A tryptophan on a helix of the bacterial serine-protein kinase RsbW offered a broad aromatic face to a 68-residue minibinder. All structures and effects described here were computed, and none was measured in a laboratory.

Target sequence: MKDEIIVPAIFENLSVIAEFLQEKIKQEHLASRKAWELLLVTDEICSHIIQFRKYDKTIDKLKIIWKAFPDMVEIIIETNGIPFNPLELNSPEDKKEEEEESLGGMGIHLVKKMVDEIKYIRTNNSNILRLKKYRRSVRNKYDK

Starting binder: MTKEEIIKKLERYVKVNRRPRAFLEDEVEDFKKDPGMKDLAEEGEALLKEIDKVIDELIERIEKLKAQ

Backbone model:
Amino acid sequence: MKDEIIVPAIFENLSVIAEFLQEKIKQEHLASRKAWELLLVTDEICSHIIQFRKYDKTIDKLKIIWKAFPDMVEIIIETNGIPFNPLELNSPEDKKEEEEESLGGMGIHLVKKMVDEIKYIRTNNSNILRLKKYRRSVRNKYDK
Amino acid sequence: MTKEEIIKKLERYVKVNRRPRAFLEDEVEDFKKDPGMKDLAEEGEALLKEIDKVIDELIERIEKLKAQ
């Protein structure tokens, strides 16, 4: 089932996004590790978009869309502004900064490991990032 | 990023990890009440320990940056 929120693209609203996602994750009964990974990934991506506002002040809103399917869940992050892929903005300064000033292991490479699929799409005036996390088998009740 | 900005980002990551930890803690308590969910309770407790280790490492990094 589709659901969404739109918030101003400021750091103070990262908690609002997290609360929205936690409610959706709880409704879907996702495994606790998947919940943890989705929350961390979304926070990191949104934080990068908010930080990019220093270079493109036309970015003013974040739209978060939740979709649940029988075999997976999807988070779509949409923002306005110039074309900007928060996963692959690879100036030499960005790459060197990430390598030298690790932020507790939460860099972009960890983002890519915490989701099953991630795709950037630029369409019209929107930057769209689609995250997918598969529901693994609920076979644990059979391990008895 | 300035030192202060890095510290604020790390402090936010501590909060981001604590939130799902609280949900997981409640979930583990529920699993313990059902003998059929013993494996889920054990997996949840292992994840709680993993999350706590991540939080401890973030706090340690914050303290080191503040001491610089």

The binder's two helices met at this residue, target Trp36, with Asn17 and Pro20 approaching from the first and Leu47, Ile51 and Val54 from the second. Each mutant was compared with the reference, the best design so far, which was initially the starting binder.

The first mutant, p.Glu50Asp, was predicted to be damaging. Glu50, on the binder's second helix, had formed a salt bridge with target Arg33. Aspartate keeps the charge but may have lacked the reach, although no reliable complex emerged to show this.

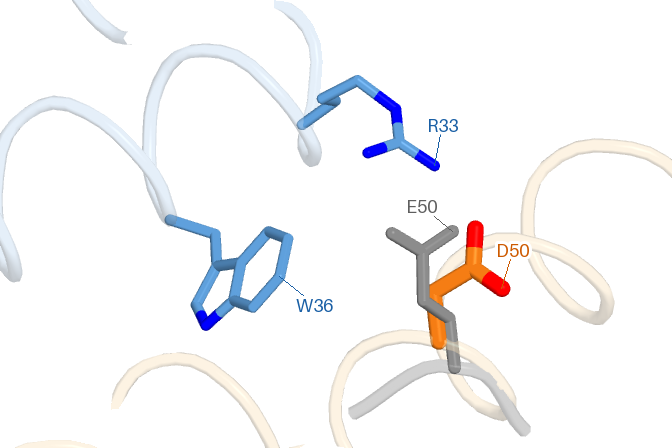
The p.Glu50Asp change overlaid on the reference pose, with the old side chain gray, the new one orange, and target Arg33 and Trp36 blue. Only one of the repeated predictions is pictured each time, with dashes for its possible hydrogen bonds; the text counts only contacts that most of the models share.

For p.Arg19Lys + p.Arg61Lys, the prediction was severely damaging. Binder Arg19 had rested against target Ala18 and Gln22, while Arg61 grazed target Ser102. The mutant could not be placed with certainty, so preserving positive charge was apparently insufficient.

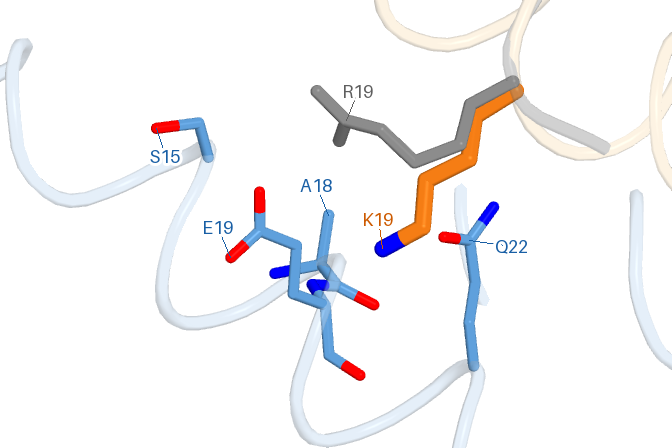
The p.Arg19Lys change on the reference pose, near target Ser15, Ala18, Glu19 and Gln22.

The change p.Pro20Asp was predicted to be damaging. Binder Pro20 had lain against target Trp36 and Leu39, a hydrophobic setting probably ill suited to a carboxylate. The new arrangement remained uncertain.

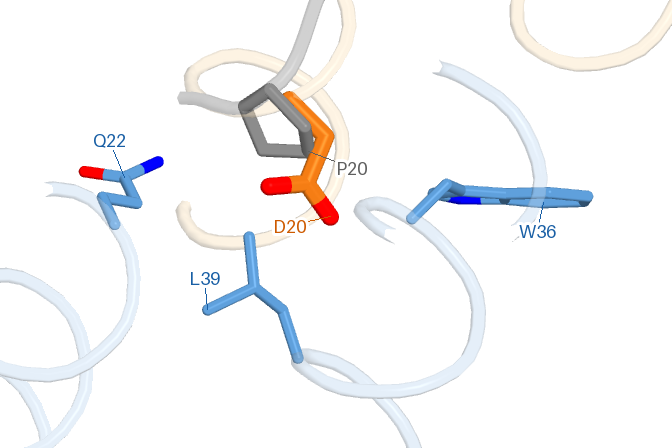
The p.Pro20Asp change on the reference pose, with target Gln22, Trp36 and Leu39.

Combined as p.Lys9Arg + p.Pro20Asp, two changes came out severely damaging, with no dependable pose. Since this exceeded the harm from Asp20 alone, arginine may have substituted poorly for binder Lys9 in its salt bridge to target Glu44.

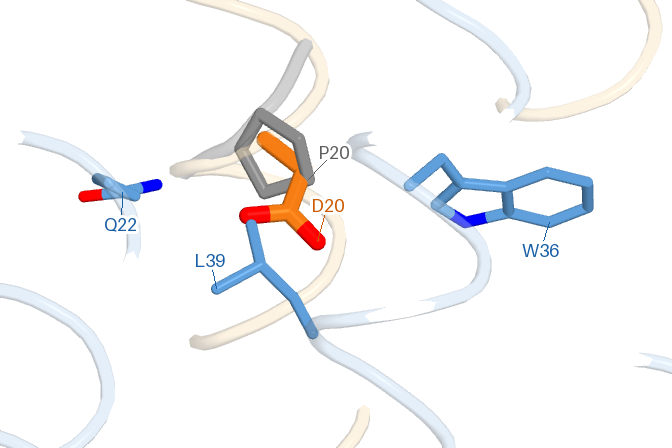
The double mutant's p.Pro20Asp on the reference pose, with target Gln22, Trp36 and Leu39.

A damaging effect was predicted for p.Gly36His + p.Asp39Thr. Neither Gly36 in the binder's loop nor Asp39 in its second helix had touched the target consistently, and the mutant's placement was unresolved. Contacts did not explain this result.

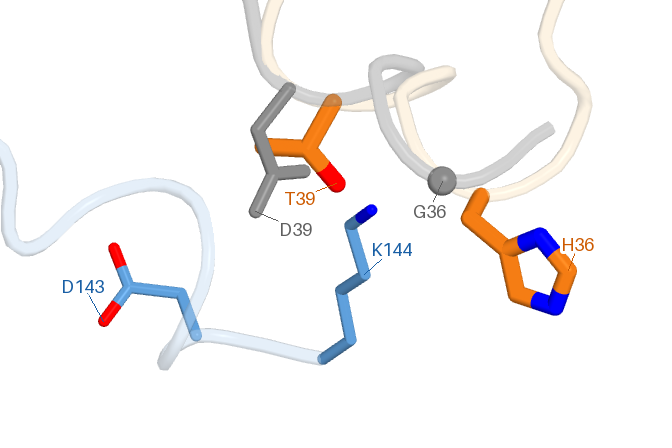
The p.Gly36His + p.Asp39Thr changes on the reference pose, with target Asp143 and Lys144.

The mutant p.Lys9Trp was predicted to be severely damaging. A bulky, neutral indole cannot reproduce binder Lys9's salt bridge to target Glu44, which may be why no convincing complex was found.

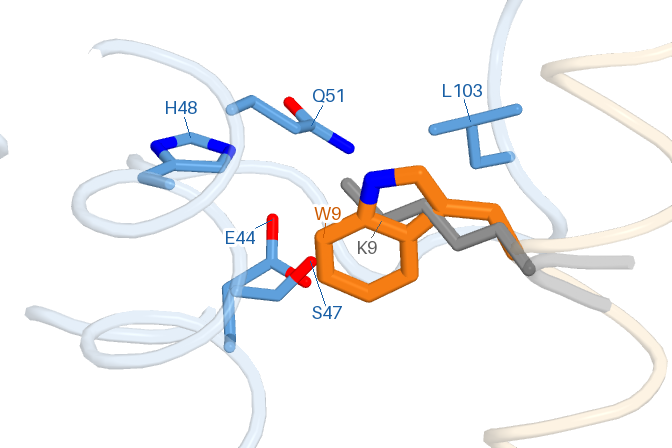
The p.Lys9Trp change on the reference pose, near target Glu44, Ser47, His48, Gln51 and Leu103.

The pair p.Ile6Lys + p.Tyr13Arg was predicted to be advantageous and became the reference. On the binder's first helix, Tyr13 had hydrogen-bonded to target Glu44 and leaned on Met106. Arg13 instead formed a salt bridge with Glu44, while binder position 6 went from brushing target Glu101 to brushing Glu100. Binder Arg12 lost its bonds to target Asp43 and Ser47. Extra positive charge plausibly suited this acidic region, but neither change was tested alone.

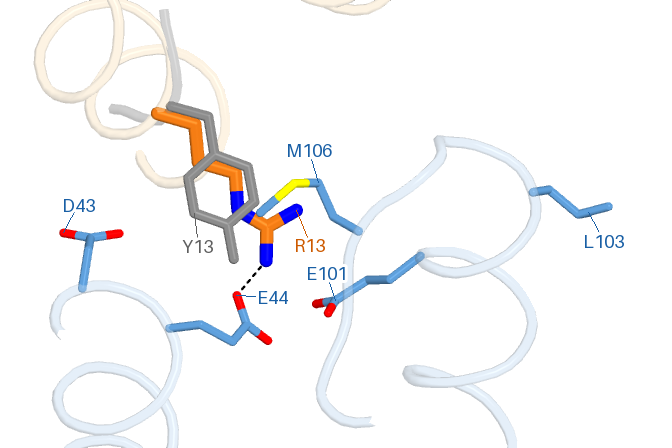
The p.Tyr13Arg change among target Asp43, Glu44, Glu101, Leu103 and Met106.

On this background, p.Val54Trp was computed to be damaging. Binder Val54 had touched target Trp36, and tryptophan also reached target Leu40, Met106 and Leu110, while binder Lys6 gained a salt bridge to target Glu100. Broader contact did not help, perhaps because the ring crowded the site.

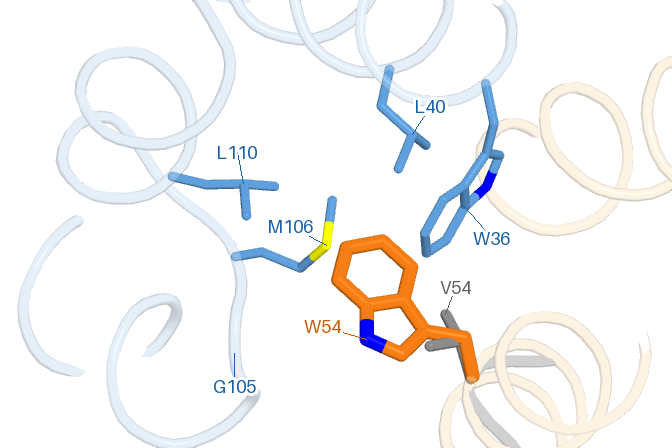
The p.Val54Trp change with target Trp36, Leu40, Gly105, Met106 and Leu110.

The prediction for p.Leu47Val was strongly advantageous, and it joined Lys6 and Arg13 in the reference. Valine met the same target residues as leucine, Ser32, Arg33 and Trp36, but the binder shifted. Its Arg19, Phe23 and Leu24 gained contact with target Ser15, Ile25 and Trp36, respectively. In exchange, binder Arg12 left target Phe11, Val16 left target Leu39, and the Arg13 bridge to target Glu44 opened. The shorter side chain may have let the helices settle more snugly.

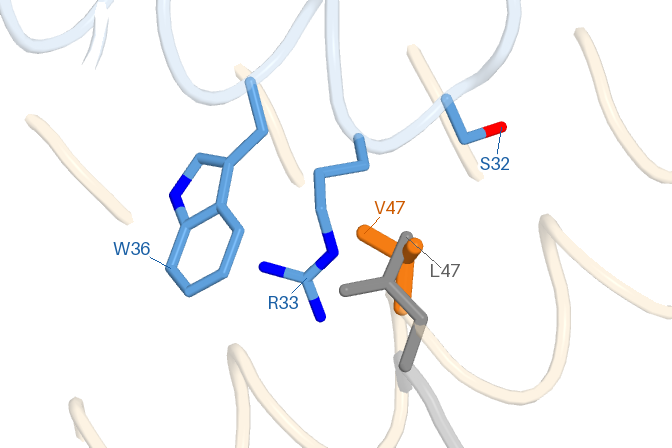
The p.Leu47Val change beside target Ser32, Arg33 and Trp36.

Together, p.Met37Lys + p.Ile51Val were predicted to be severely damaging. In the binder's loop, lysine gave up methionine's contact with target His29, whereas Val51 still touched target Trp36. Binder Asn17 lost its hydrogen bond to Trp36, and binder Phe23 and Glu27 parted from target Lys26, suggesting a disturbance beyond either changed site.

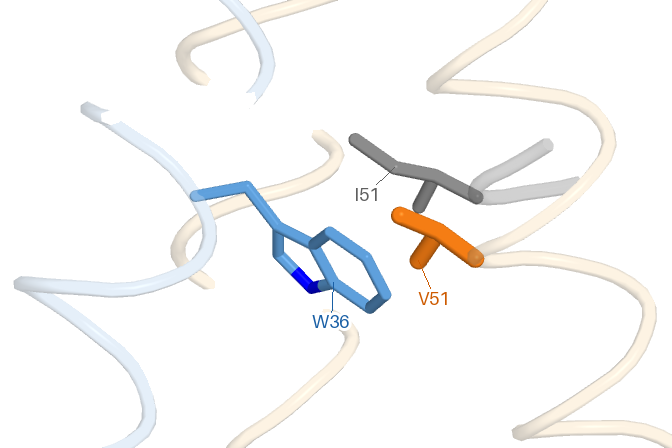
The double mutant's p.Ile51Val beside target Trp36.

Modelling classed p.Glu27Asn as severely damaging. Glu27, on the binder's first helix, had lain against target Lys26. Asparagine hydrogen-bonded to target Gln22 and met Trp36 in a different pose. A long, acidic side chain near Lys26 may have helped set the binder's orientation.

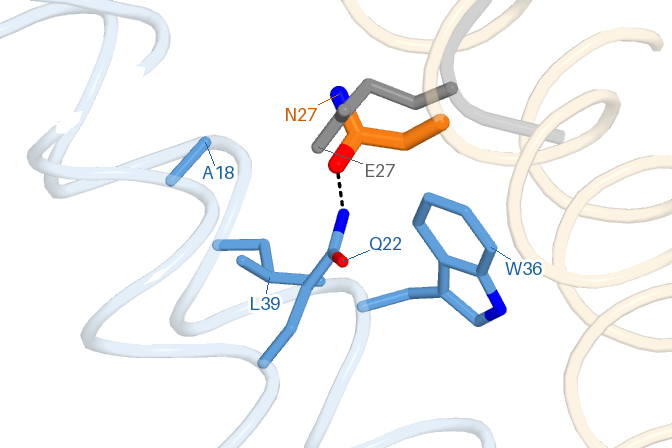
The p.Glu27Asn change, with the old binder overlaid on the new pose, near target Ala18, Gln22, Trp36 and Leu39.

With p.Glu29Ala + p.Met37Lys, the predicted effect was severely damaging. Binder position 29 had no persistent target contact before or after. Lys37 only skimmed target His29, where methionine had packed, and binder Glu43 lost target Ala31. Suspicion again fell on Lys37, though it was never isolated.

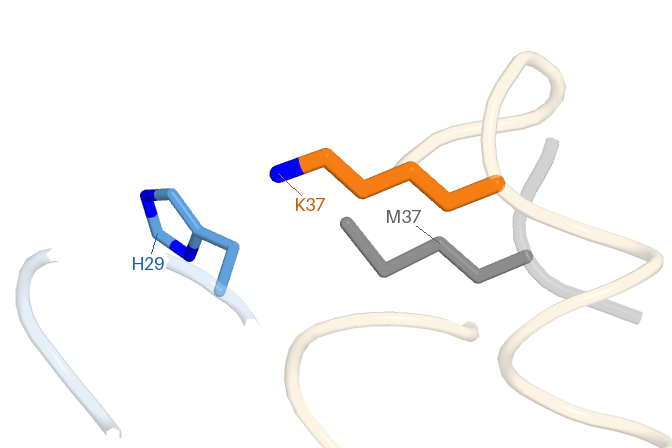
The p.Met37Lys change beside target His29.

The mutant p.Leu24Asp + p.Leu40Met was predicted to be severely damaging. Binder Leu24 had covered target Ser32 and Trp36, whereas aspartate offered only a hydrogen bond to Ser32. Binder Leu40 had sat against target Ala31, but methionine merely brushed it and His29. Among other rearrangements, Arg13 regained target Glu44 and Glu27 lost target Lys26. Poorer nonpolar packing was a plausible cause.

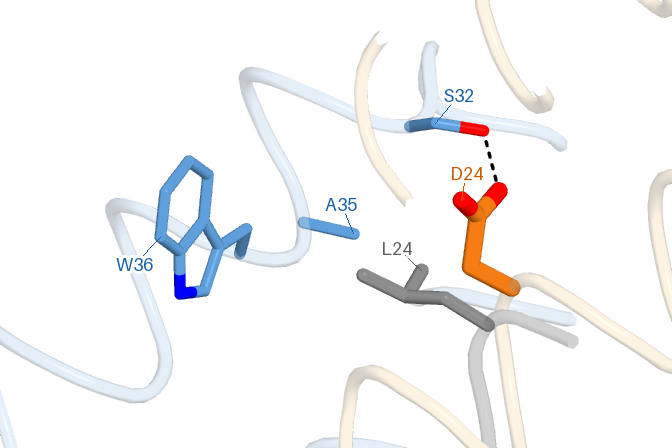
The p.Leu24Asp change with target Ser32, Ala35 and Trp36.

For p.Asn17Ile + p.Arg19Ser, the computed outcome was severely damaging, with no trustworthy pose. Isoleucine's side chain cannot replace binder Asn17's hydrogen bond to target Trp36, and serine may have been too short to reach target Ser15 as Arg19 had. Either loss could have mattered.

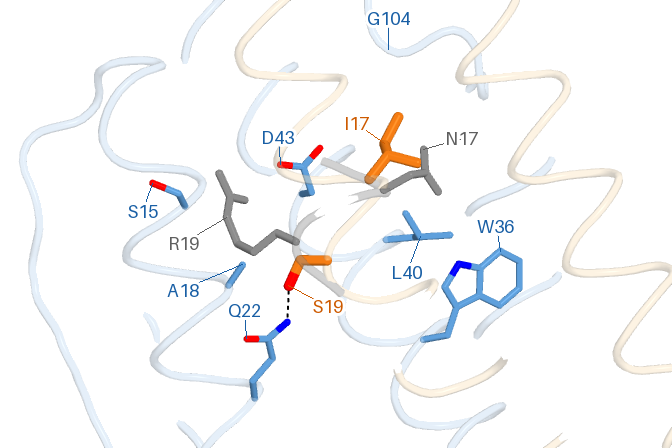
The p.Asn17Ile + p.Arg19Ser changes amid target residues including Ser15, Gln22, Trp36 and Leu40.

Alone, p.Ile51Val was predicted to be damaging. Contact with target Trp36 persisted, while binder Arg13 regained target Glu44 and binder Glu43 lost target Ala31. Isoleucine's extra carbon probably improved the fit. The harm was milder than in combination with Lys37, suggesting that the loop change had added to it.

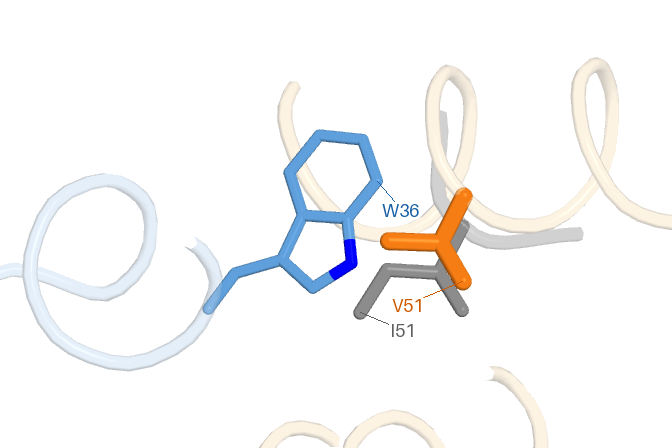
The p.Ile51Val change beside target Trp36.

The change p.Val54Ile was predicted to be tolerated, making essentially no difference, and was not carried forward. Isoleucine kept the contact with target Trp36. Elsewhere, binder Leu10 reached target Leu103, and binder Asp30 paired with target Lys26. Position 54 seemed to accept modest growth, though not tryptophan's bulk.

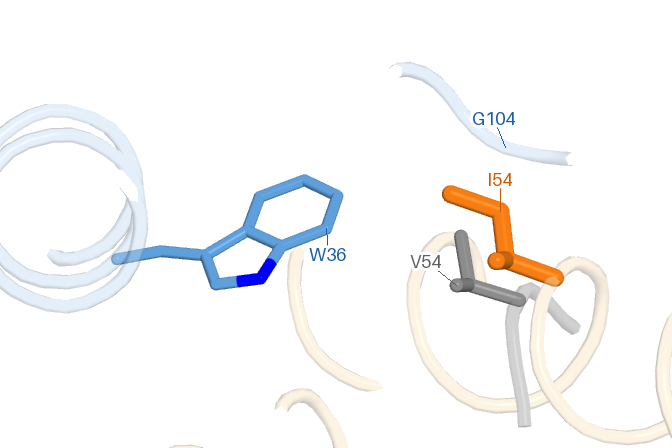
The p.Val54Ile change with target Trp36 and Gly104.

The mutant p.Glu50Phe came out severely damaging in the prediction. Phenylalanine retained contact with target Trp36 but forfeited the salt bridge to Arg33. The binder shifted, losing the packing that its Arg19, Phe23 and Leu24 had gained, although Arg13 now bridged to target Glu44 and Glu101. Taken with the aspartate result, this suggested that position 50 needed both charge and length.

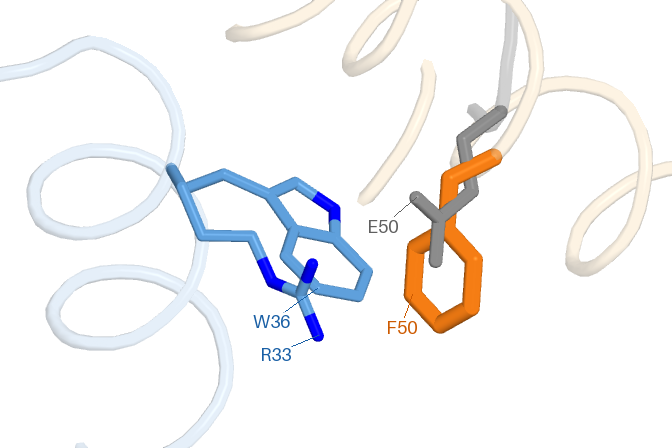
The p.Glu50Phe change beside target Arg33 and Trp36.

Jointly, p.Met1Asn + p.Gly44Asn were predicted to be severely damaging. The binder's first residue lost a faint contact with target Glu100. On its second helix, Asn44 hydrogen-bonded to target Ser32, which glycine had only grazed. Arg13 recovered target Glu44, but binder Leu24, Glu27 and Leu40 left target Trp36, Lys26 and Ala31, respectively. A side chain at position 44 may have wedged the surfaces apart, though its effect was not isolated.

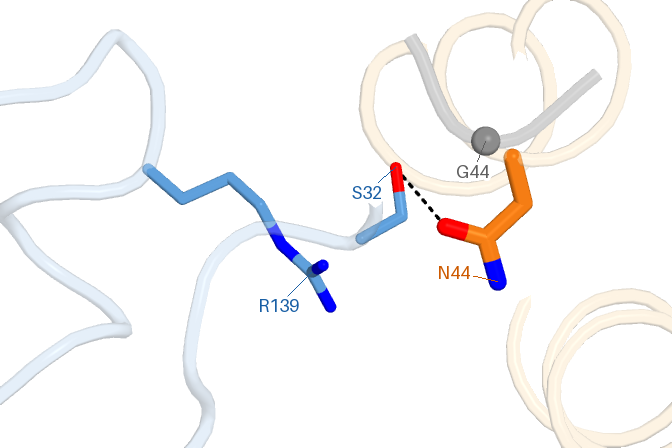
The p.Gly44Asn change with target Ser32 and Arg139.

The combination p.Asn17Trp + p.Leu40Gln was predicted to be severely damaging. In a different pose, binder Trp17 traded asparagine's hydrogen bond to target Trp36 for one to Glu44, and lay against target Leu40, Glu44, Gly107 and Leu110. Binder position 40 left target Ala31 and scarcely reached Arg139. The new contacts apparently did not compensate for the old fit.

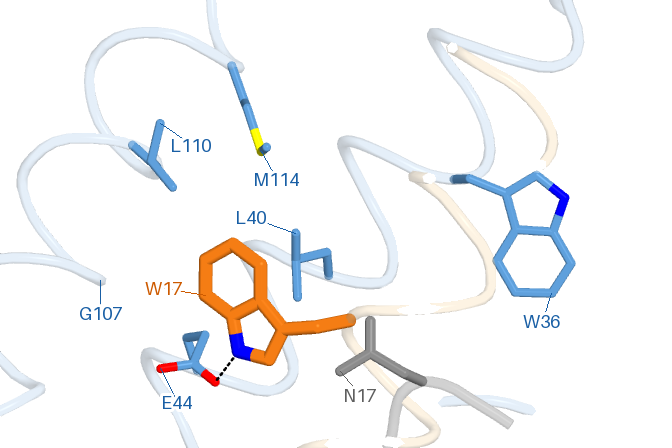
The p.Asn17Trp change among target Trp36, Leu40, Glu44, Gly107, Leu110 and Met114.

The best design overall was p.Ile6Lys + p.Tyr13Arg + p.Leu47Val. Its interface was modelled with confidence, and its changes were predicted to be strongly advantageous relative to the start.

Final binder: MTKEEKIKKLERRVKVNRRPRAFLEDEVEDFKKDPGMKDLAEEGEAVLKEIDKVIDELIERIEKLKAQ

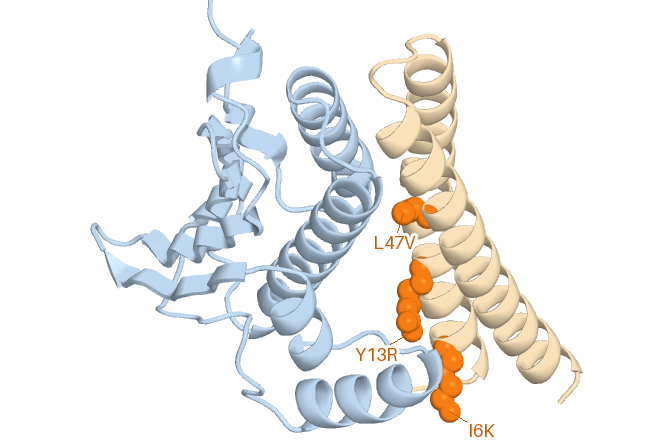
The final complex, with the target pale blue, the binder pale orange, and binder Lys6, Arg13 and Val47 as orange spheres.

The predictions favored a binder that enclosed target Trp36 with closely fitted nonpolar residues: Pro20, Leu24, valine at 47, isoleucine at 51, and valine or isoleucine at 54, with Asn17 supplying a hydrogen bond. Around this core, they favored glutamates at binder positions 50 and 27, facing target Arg33 and Lys26, and a positively charged first helix, whose Lys9 finally paired with target Glu97 and Glu101 while Arg13 bonded to the backbone of target Gly104. Binder Phe23 added aromatic packing against target Gln22, Ile25, Lys26 and Leu39. Support for keeping binder Asn17, Arg19, Leu24, Met37, Leu40 and Gly44 came only from combined changes. The predictions argued against putting aspartate in the nonpolar core, shortening or neutralizing those glutamates, and placing large aromatics at positions 9, 50 or 54, even when contact increased.